# Designing a nanobody against a DUF3876 protein

The target was a DUF3876 domain-containing protein from Bacteroidales.

Target sequence: ENRRDLLCGNWESVEGKPDVLIYKEGEAYKVTVFKRSGIRRKLKPETYLLQEENGNLFMNTGFRIDVSYNEATDILTFSPNGDYVRVNPKPDHPIGEQ

Starting nanobody, numbered sequentially along the chain: QVQLQESGGGLVQAGGSLRLSCAASGRTDSIEMMGWFRQAPGTEREFVAAIDWDDGTTYYADSVKGRFTISIDKAKNTVYLQMNSLKPEDTAVYYCAAIGPYGGSGSKWYWGQGTQVTVSS

Computed backbone of the complex, before any changes:
Amino acid sequence: ENRRDLLCGNWESVEGKPDVLIYKEGEAYKVTVFKRSGIRRKLKPETYLLQEENGNLFMNTGFRIDVSYNEATDILTFSPNGDYVRVNPKPDHPIGEQ
Amino acid sequence: QVQLQESGGGLVQAGGSLRLSCAASGRTDSIEMMGWFRQAPGTEREFVAAIDWDDGTTYYADSVKGRFTISIDKAKNTVYLQMNSLKPEDTAVYYCAAIGPYGGSGSKWYWGQGTQVTVSS
Repeated sequence: ENRRDLLCGNWESVEGKPDVLIYKEGEAYKVTVFKRSGIRRKLKPETYLLQEENGNLFMNTGFRIDVSYNEATDILTFSPNGDYVRVNPKPDHPIGEQ
Repeated sequence: QVQLQESGGGLVQAGGSLRLSCAASGRTDSIEMMGWFRQAPGTEREFVAAIDWDDGTTYYADSVKGRFTISIDKAKNTVYLQMNSLKPEDTAVYYCAAIGPYGGSGSKWYWGQGTQVTVSS
């Protein structure tokens, strides 16, 4: 079982930070941060590689952001951005149909 | 609230083309971006393409760049995904998504129910 598979999903910050999408592409795991910038607060997605080094998960946005996941609570944490909860998995789990 | 309805999925031979459509209804004035994701059996959902609703800027996953084209028709509140040079690896349920503002820097995500695309070898 690959630990990073558990992190895949759409995540909402409990502190009002940008939403995060984690997904697998090929053999890589990527994190897309839905940032807002500019005078109009325009949505500007930025995508980073989710990396692992010595059992530690992180991404590099210009500086290192550590990533951890609490399986018991289903809470994702980005240091220093804080905690994220998984957004409703309804599109990923249609009842019996697709 | 925003409701999304996908159409255009089906069975196609490798090398072929399909065009997916996703019509948005409801509170469509809140939409900032629309896009497509896909999920194949035994895999996680993956990003395919997105388009900025206002200025038309497009974003593509590396795996589809050059083969897929996303576009919009704002008069119909519809996003399209033109899929060319299809490969068996493109087989998946394709989900339409719309993104709008939600408290602070967060976003509200709206999802369709998905449309199956099957590419036979």

Every complex here was modeled, so the structures and binding outcomes are predictions, not measurements.

## The CDR2 and CDR3 loops

The first candidate combined D52N, D55L and S105I. Both CDR2 aspartates had formed salt bridges with target K42, while S105 in CDR3 lay against target K17 and P18 and made a backbone hydrogen bond with G16. The calculation disfavored the trio. No reliable pose emerged, perhaps because two charges facing K42 were gone.

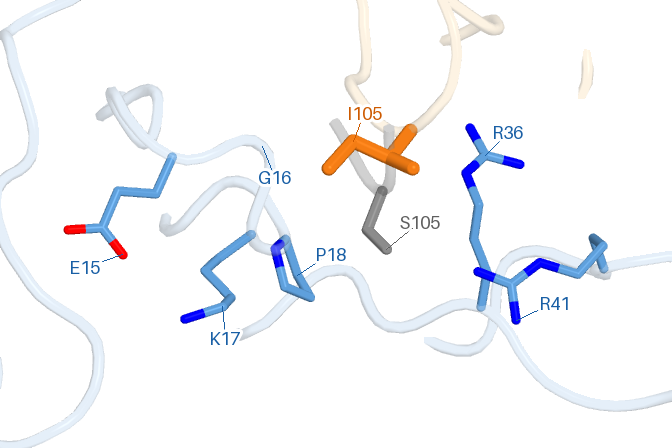
S105I near target G16, K17 and P18, with the old side chain gray, the new one orange and target residues blue. In every panel, a dashed line is a polar contact in that particular model; the discussion ignores those that don't recur across predictions.

G103K replaced a CDR3 glycine that had no consistent target contact. It was expected to help, and this design became the parent for later candidates. The lysine found no steady partner either, though binder M33 and Y59 gained contacts with target F34 and K44, respectively. The benefit may have been indirect, through the loop's shape.

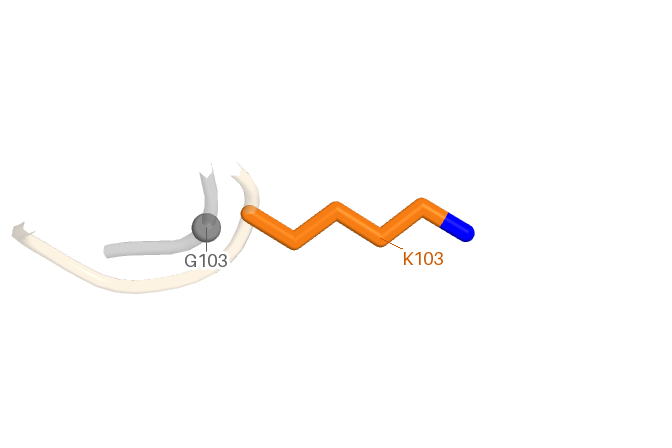
G103K, with no target residue close enough to draw.

Next came I99T, S105R and G106S. I99 had rested on target F34 and L43, while S105 grazed G16 and K17, and G106 grazed G16 and R36. This set was strongly disfavored. The model could not settle on a pose; a polar threonine may have suited the hydrophobic patch poorly, but no replacement was isolated.

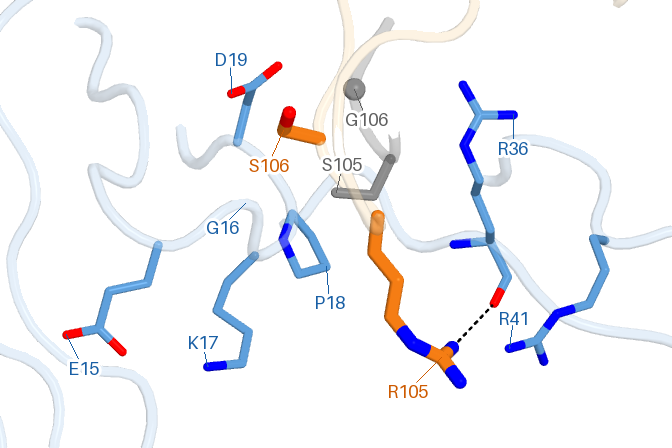
S105R and G106S near target G16, K17 and R36.

## CDR1 and target R36

E32D, A50Y and D52Y were tried together. In CDR1, E32 had paired with target R36 and leaned on L43; A50 brushed target P45, and D52 paired with K42. The combination was expected to hurt badly. It left no dependable pose, possibly reflecting crowding by two tyrosines or disrupted salt bridges.

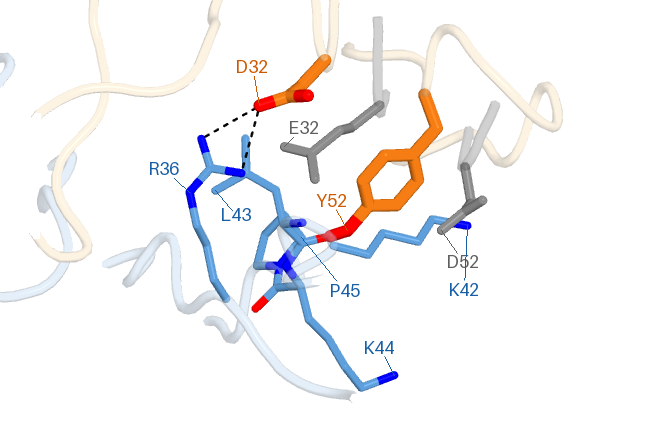
D52Y and E32D near target R36, K42 and P45.

E32Y alone changed the glutamate touching target R36 and L43. The calculation strongly disfavored it, and the binder's placement became uncertain. An aromatic ring apparently could not substitute for a carboxylate beside arginine.

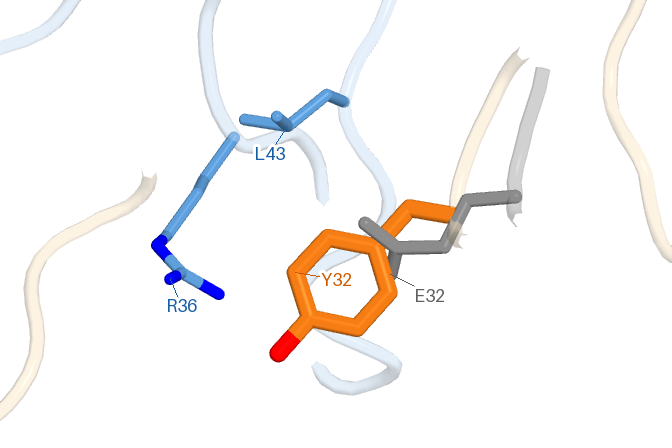
E32Y beside target R36 and L43.

Another candidate joined E32G, at that same salt bridge, with A50V and S105R, where the parent only skimmed target P45 and G16/K17, respectively. A large loss was predicted, with no trustworthy pose. Removing the glutamate might have sufficed, though the other replacements could have contributed.

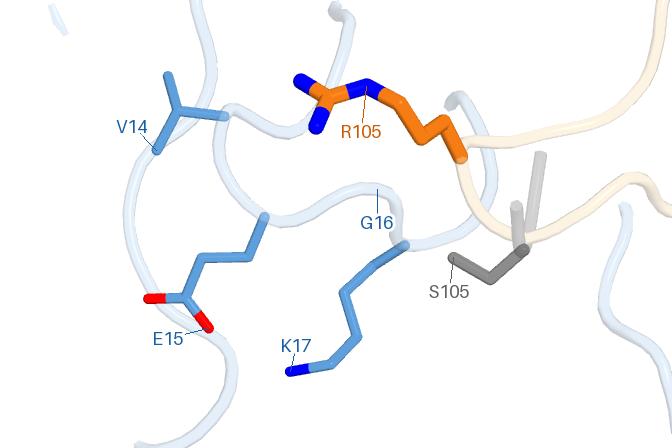
S105R near target E15, G16 and K17.

E32S put a small polar residue where glutamate had met target R36 and L43. It was heavily disfavored and yielded no clear pose. Serine can hydrogen-bond, but probably lacked the charge and reach needed here.

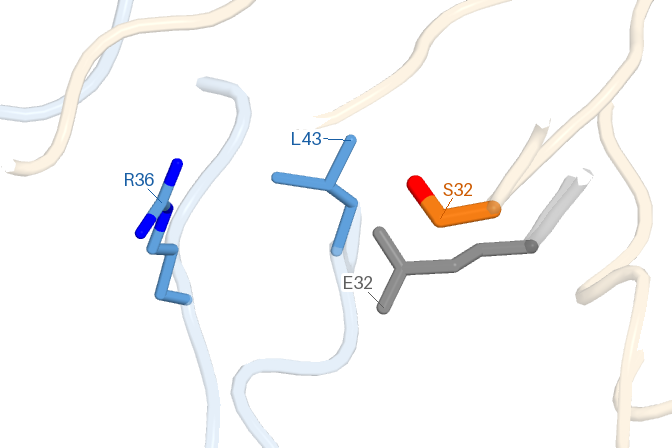
E32S beside target R36 and L43.

E32D then shortened the partner of target R36, while W109Y shrank a CDR3 ring lying on target F34. The pair was expected to hurt greatly. No convincing complex formed in the model. Aspartate kept the charge, so reach may also matter, unless the tyrosine was responsible.

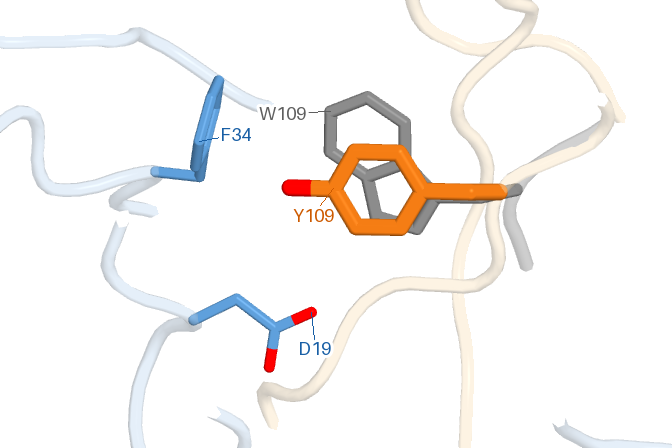
W109Y beside target D19 and F34.

E32K reversed the charge facing target R36 while keeping a long chain near L43. The calculation came out strongly against it, leaving the pose unresolved. Lysine would likely repel the arginine, and the series as a whole pointed to a need for glutamate.

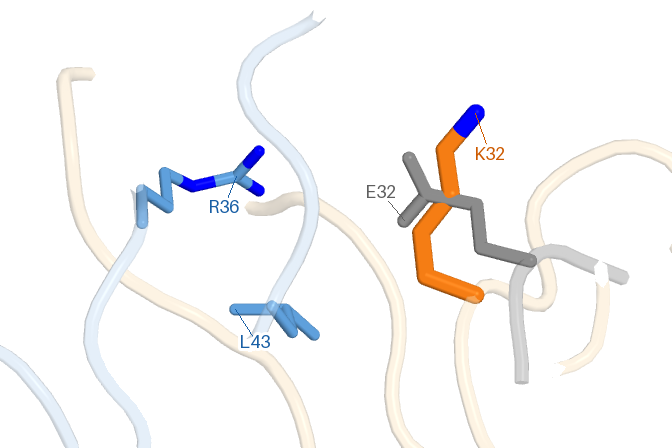
E32K beside target R36 and L43.

## Around target K42 and F34

D55G removed one of the binder's salt bridges to target K42. It was disfavored. Glycine made no lasting contact, and the pose shifted: binder M33 and F37 came off target F34, and binder E44 left G9. The missing charge may have loosened CDR2's hold.

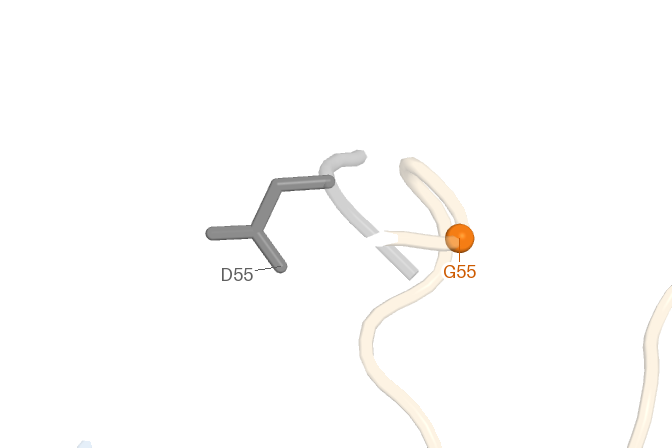
D55G, with no target residue close enough to draw.

S107I replaced a CDR3 serine hydrogen-bonded to target R36. The calculation was essentially indifferent, so the parent stayed. Isoleucine nestled against target D19, F34 and L43, and the backbones of binder S105 and G106 bonded to R36. However, the shifted pose lost the same F34 and G9 contacts as the previous candidate, so gains and losses perhaps canceled.

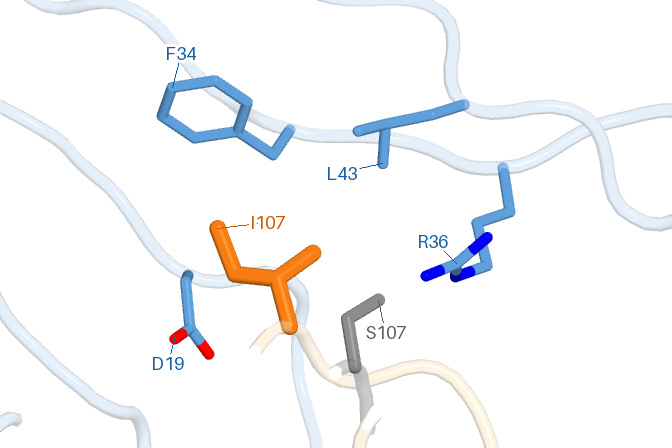
S107I among target D19, F34, R36 and L43.

D52G, Y59H and I99V reduced three binder side chains. D52 had paired with target K42, Y59 covered K44 and P45, and I99 touched F34 and L43. Together they were expected to hurt severely. The pose became unreliable, plausibly from losing charge and nonpolar surface at once.

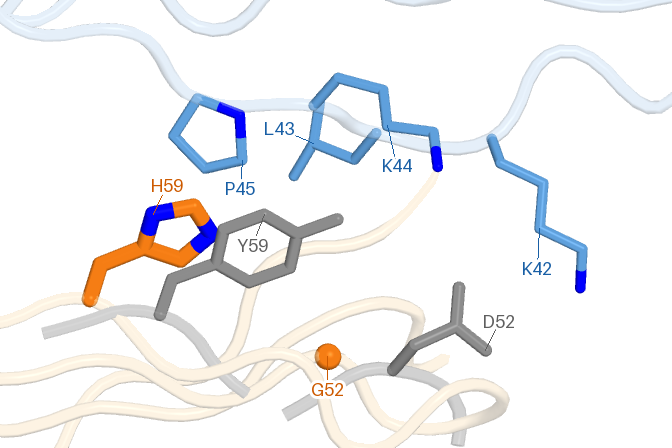
Y59H and D52G near target K42, K44 and P45.

D55N exchanged an aspartate paired with target K42 for its neutral look-alike. The calculation disfavored it and gave no secure pose. Since the shape hardly changed, this suggested that position 55 needed the negative charge itself.

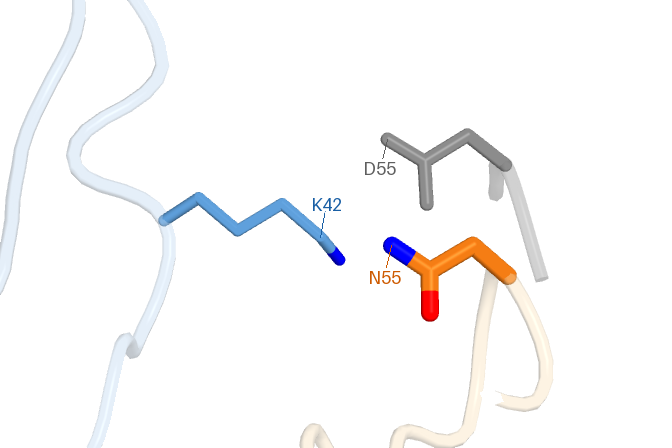
D55N beside target K42.

D52K, D54A and P101R followed. D52 had formed a salt bridge with target K42, which D54 only grazed, and P101 sat at the edge of target R36. The candidate was sharply disfavored, with no well-defined pose. Adding positive charge opposite a basic surface was a likely cause.

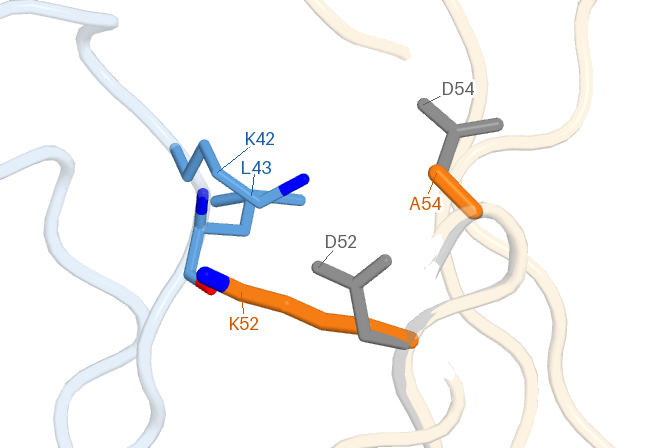
D52K and D54A near target K42 and L43.

D55E lengthened a partner of target K42, and W109L replaced the tryptophan on target F34. The calculation strongly favored the pair, making it the new parent. E55 now reached target R40, while L109 fitted against D19 and F34. Binder F47, Y102 and K103 gained contacts with target P45, E12 and G16, respectively, though M33 lost L43. Longer acidic reach and a more compact hydrophobic residue may both have helped.

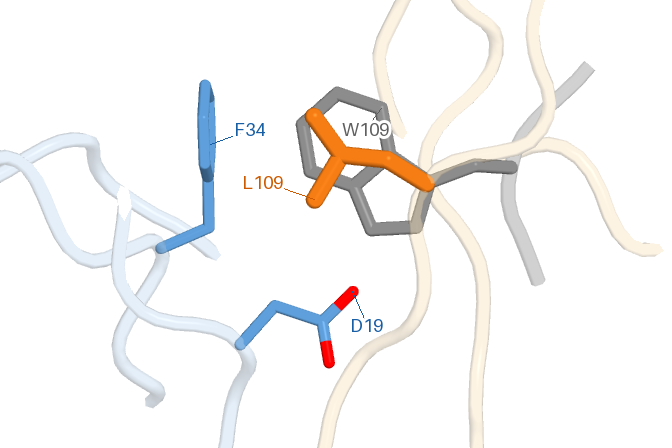
W109L beside target D19 and F34.

## CDR3 along target G16 to D19

P101D, K103Q and S107G were made together. In the parent, P101 brushed target R36, K103 touched G16, and S107 contacted L43 and hydrogen-bonded to the F34 backbone. The set was expected to help and was carried forward.

D101 formed a salt bridge with target R36, G107 made a backbone-to-backbone hydrogen bond with D19, and Q103 had no steady partner. Binder S105 traded its bond to R36 for one to the G16 backbone, and Y102 lost its bond to E12. The added acid and glycine's flexibility were plausible contributors, though neither was tested alone.

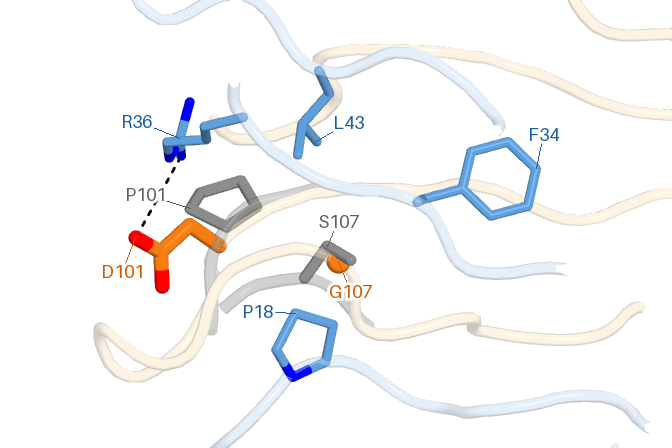
S107G and P101D near target P18, F34 and R36.

G107S and L109W restored two starting residues. Both G107 and L109 had bonded through their backbones to target D19, and the leucine also touched F34. This was strongly disfavored. W109 still touched D19 and F34, but both backbone bonds vanished, as did binder K108's salt bridge with target E12. The larger side chains may have pushed the loop out of place.

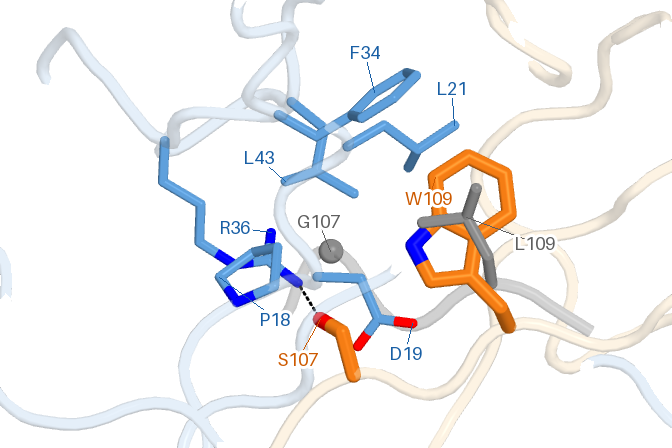
L109W and G107S near target P18, D19 and F34.

S105Q was paired with L109W. The serine had hydrogen-bonded to the backbone of target G16, and the leucine had engaged D19 and F34. The pair was expected to hurt substantially. Q105 touched G16 without the hydrogen bond. W109 spread across target N10, D19, V20, L21 and F34, yet lost the D19 backbone bond, and binder W111 left L21. Tryptophan's appearance in both of these candidates suggested that its bulk was costly, although it was never isolated.

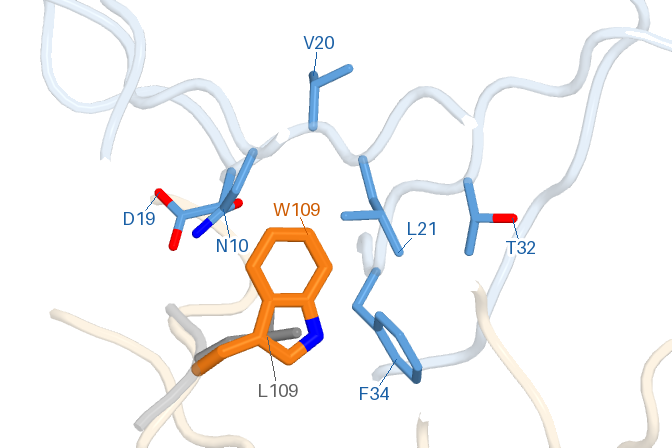
L109W among target N10, D19, L21 and F34.

## What the target wants from a binder

The best design carried D55E, P101D, G103Q, S107G and W109L. The calculation strongly favored it over the start and modeled its interface with confidence.

Final sequence: QVQLQESGGGLVQAGGSLRLSCAASGRTDSIEMMGWFRQAPGTEREFVAAIDWDEGTTYYADSVKGRFTISIDKAKNTVYLQMNSLKPEDTAVYYCAAIGDYQGSGGKLYWGQGTQVTVSS

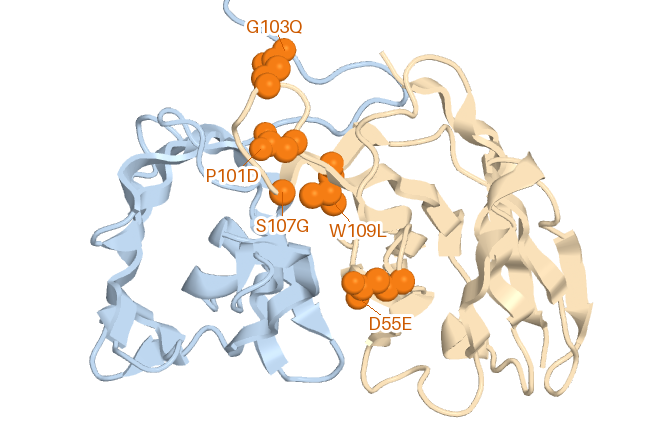
The final complex, with the target pale blue, the binder pale orange and side chains changed from the start as orange spheres.

Above all, the predictions favor acids facing the target's basic residues: binder E32 and D101 at R36, D52 at K42, and E55 at R40. Single replacements gave the clearest support to glutamate at 32 and a negative charge at 55.

They also favor nonpolar cover for target F34, L43 and P45, supplied by binder M33, F47, Y59, I99 and L109, with framework F37 and W111 against target L21. In CDR3, small residues at 105 and 107 and leucine at 109 appear to permit hydrogen bonds with target G16 and D19, while binder K108 pairs with E12 and D19.

The predictions argue against neutralizing or reversing the acids, and against returning tryptophan to 109 in this loop. Extra hydrophobic contact alone was not enough to improve predicted binding.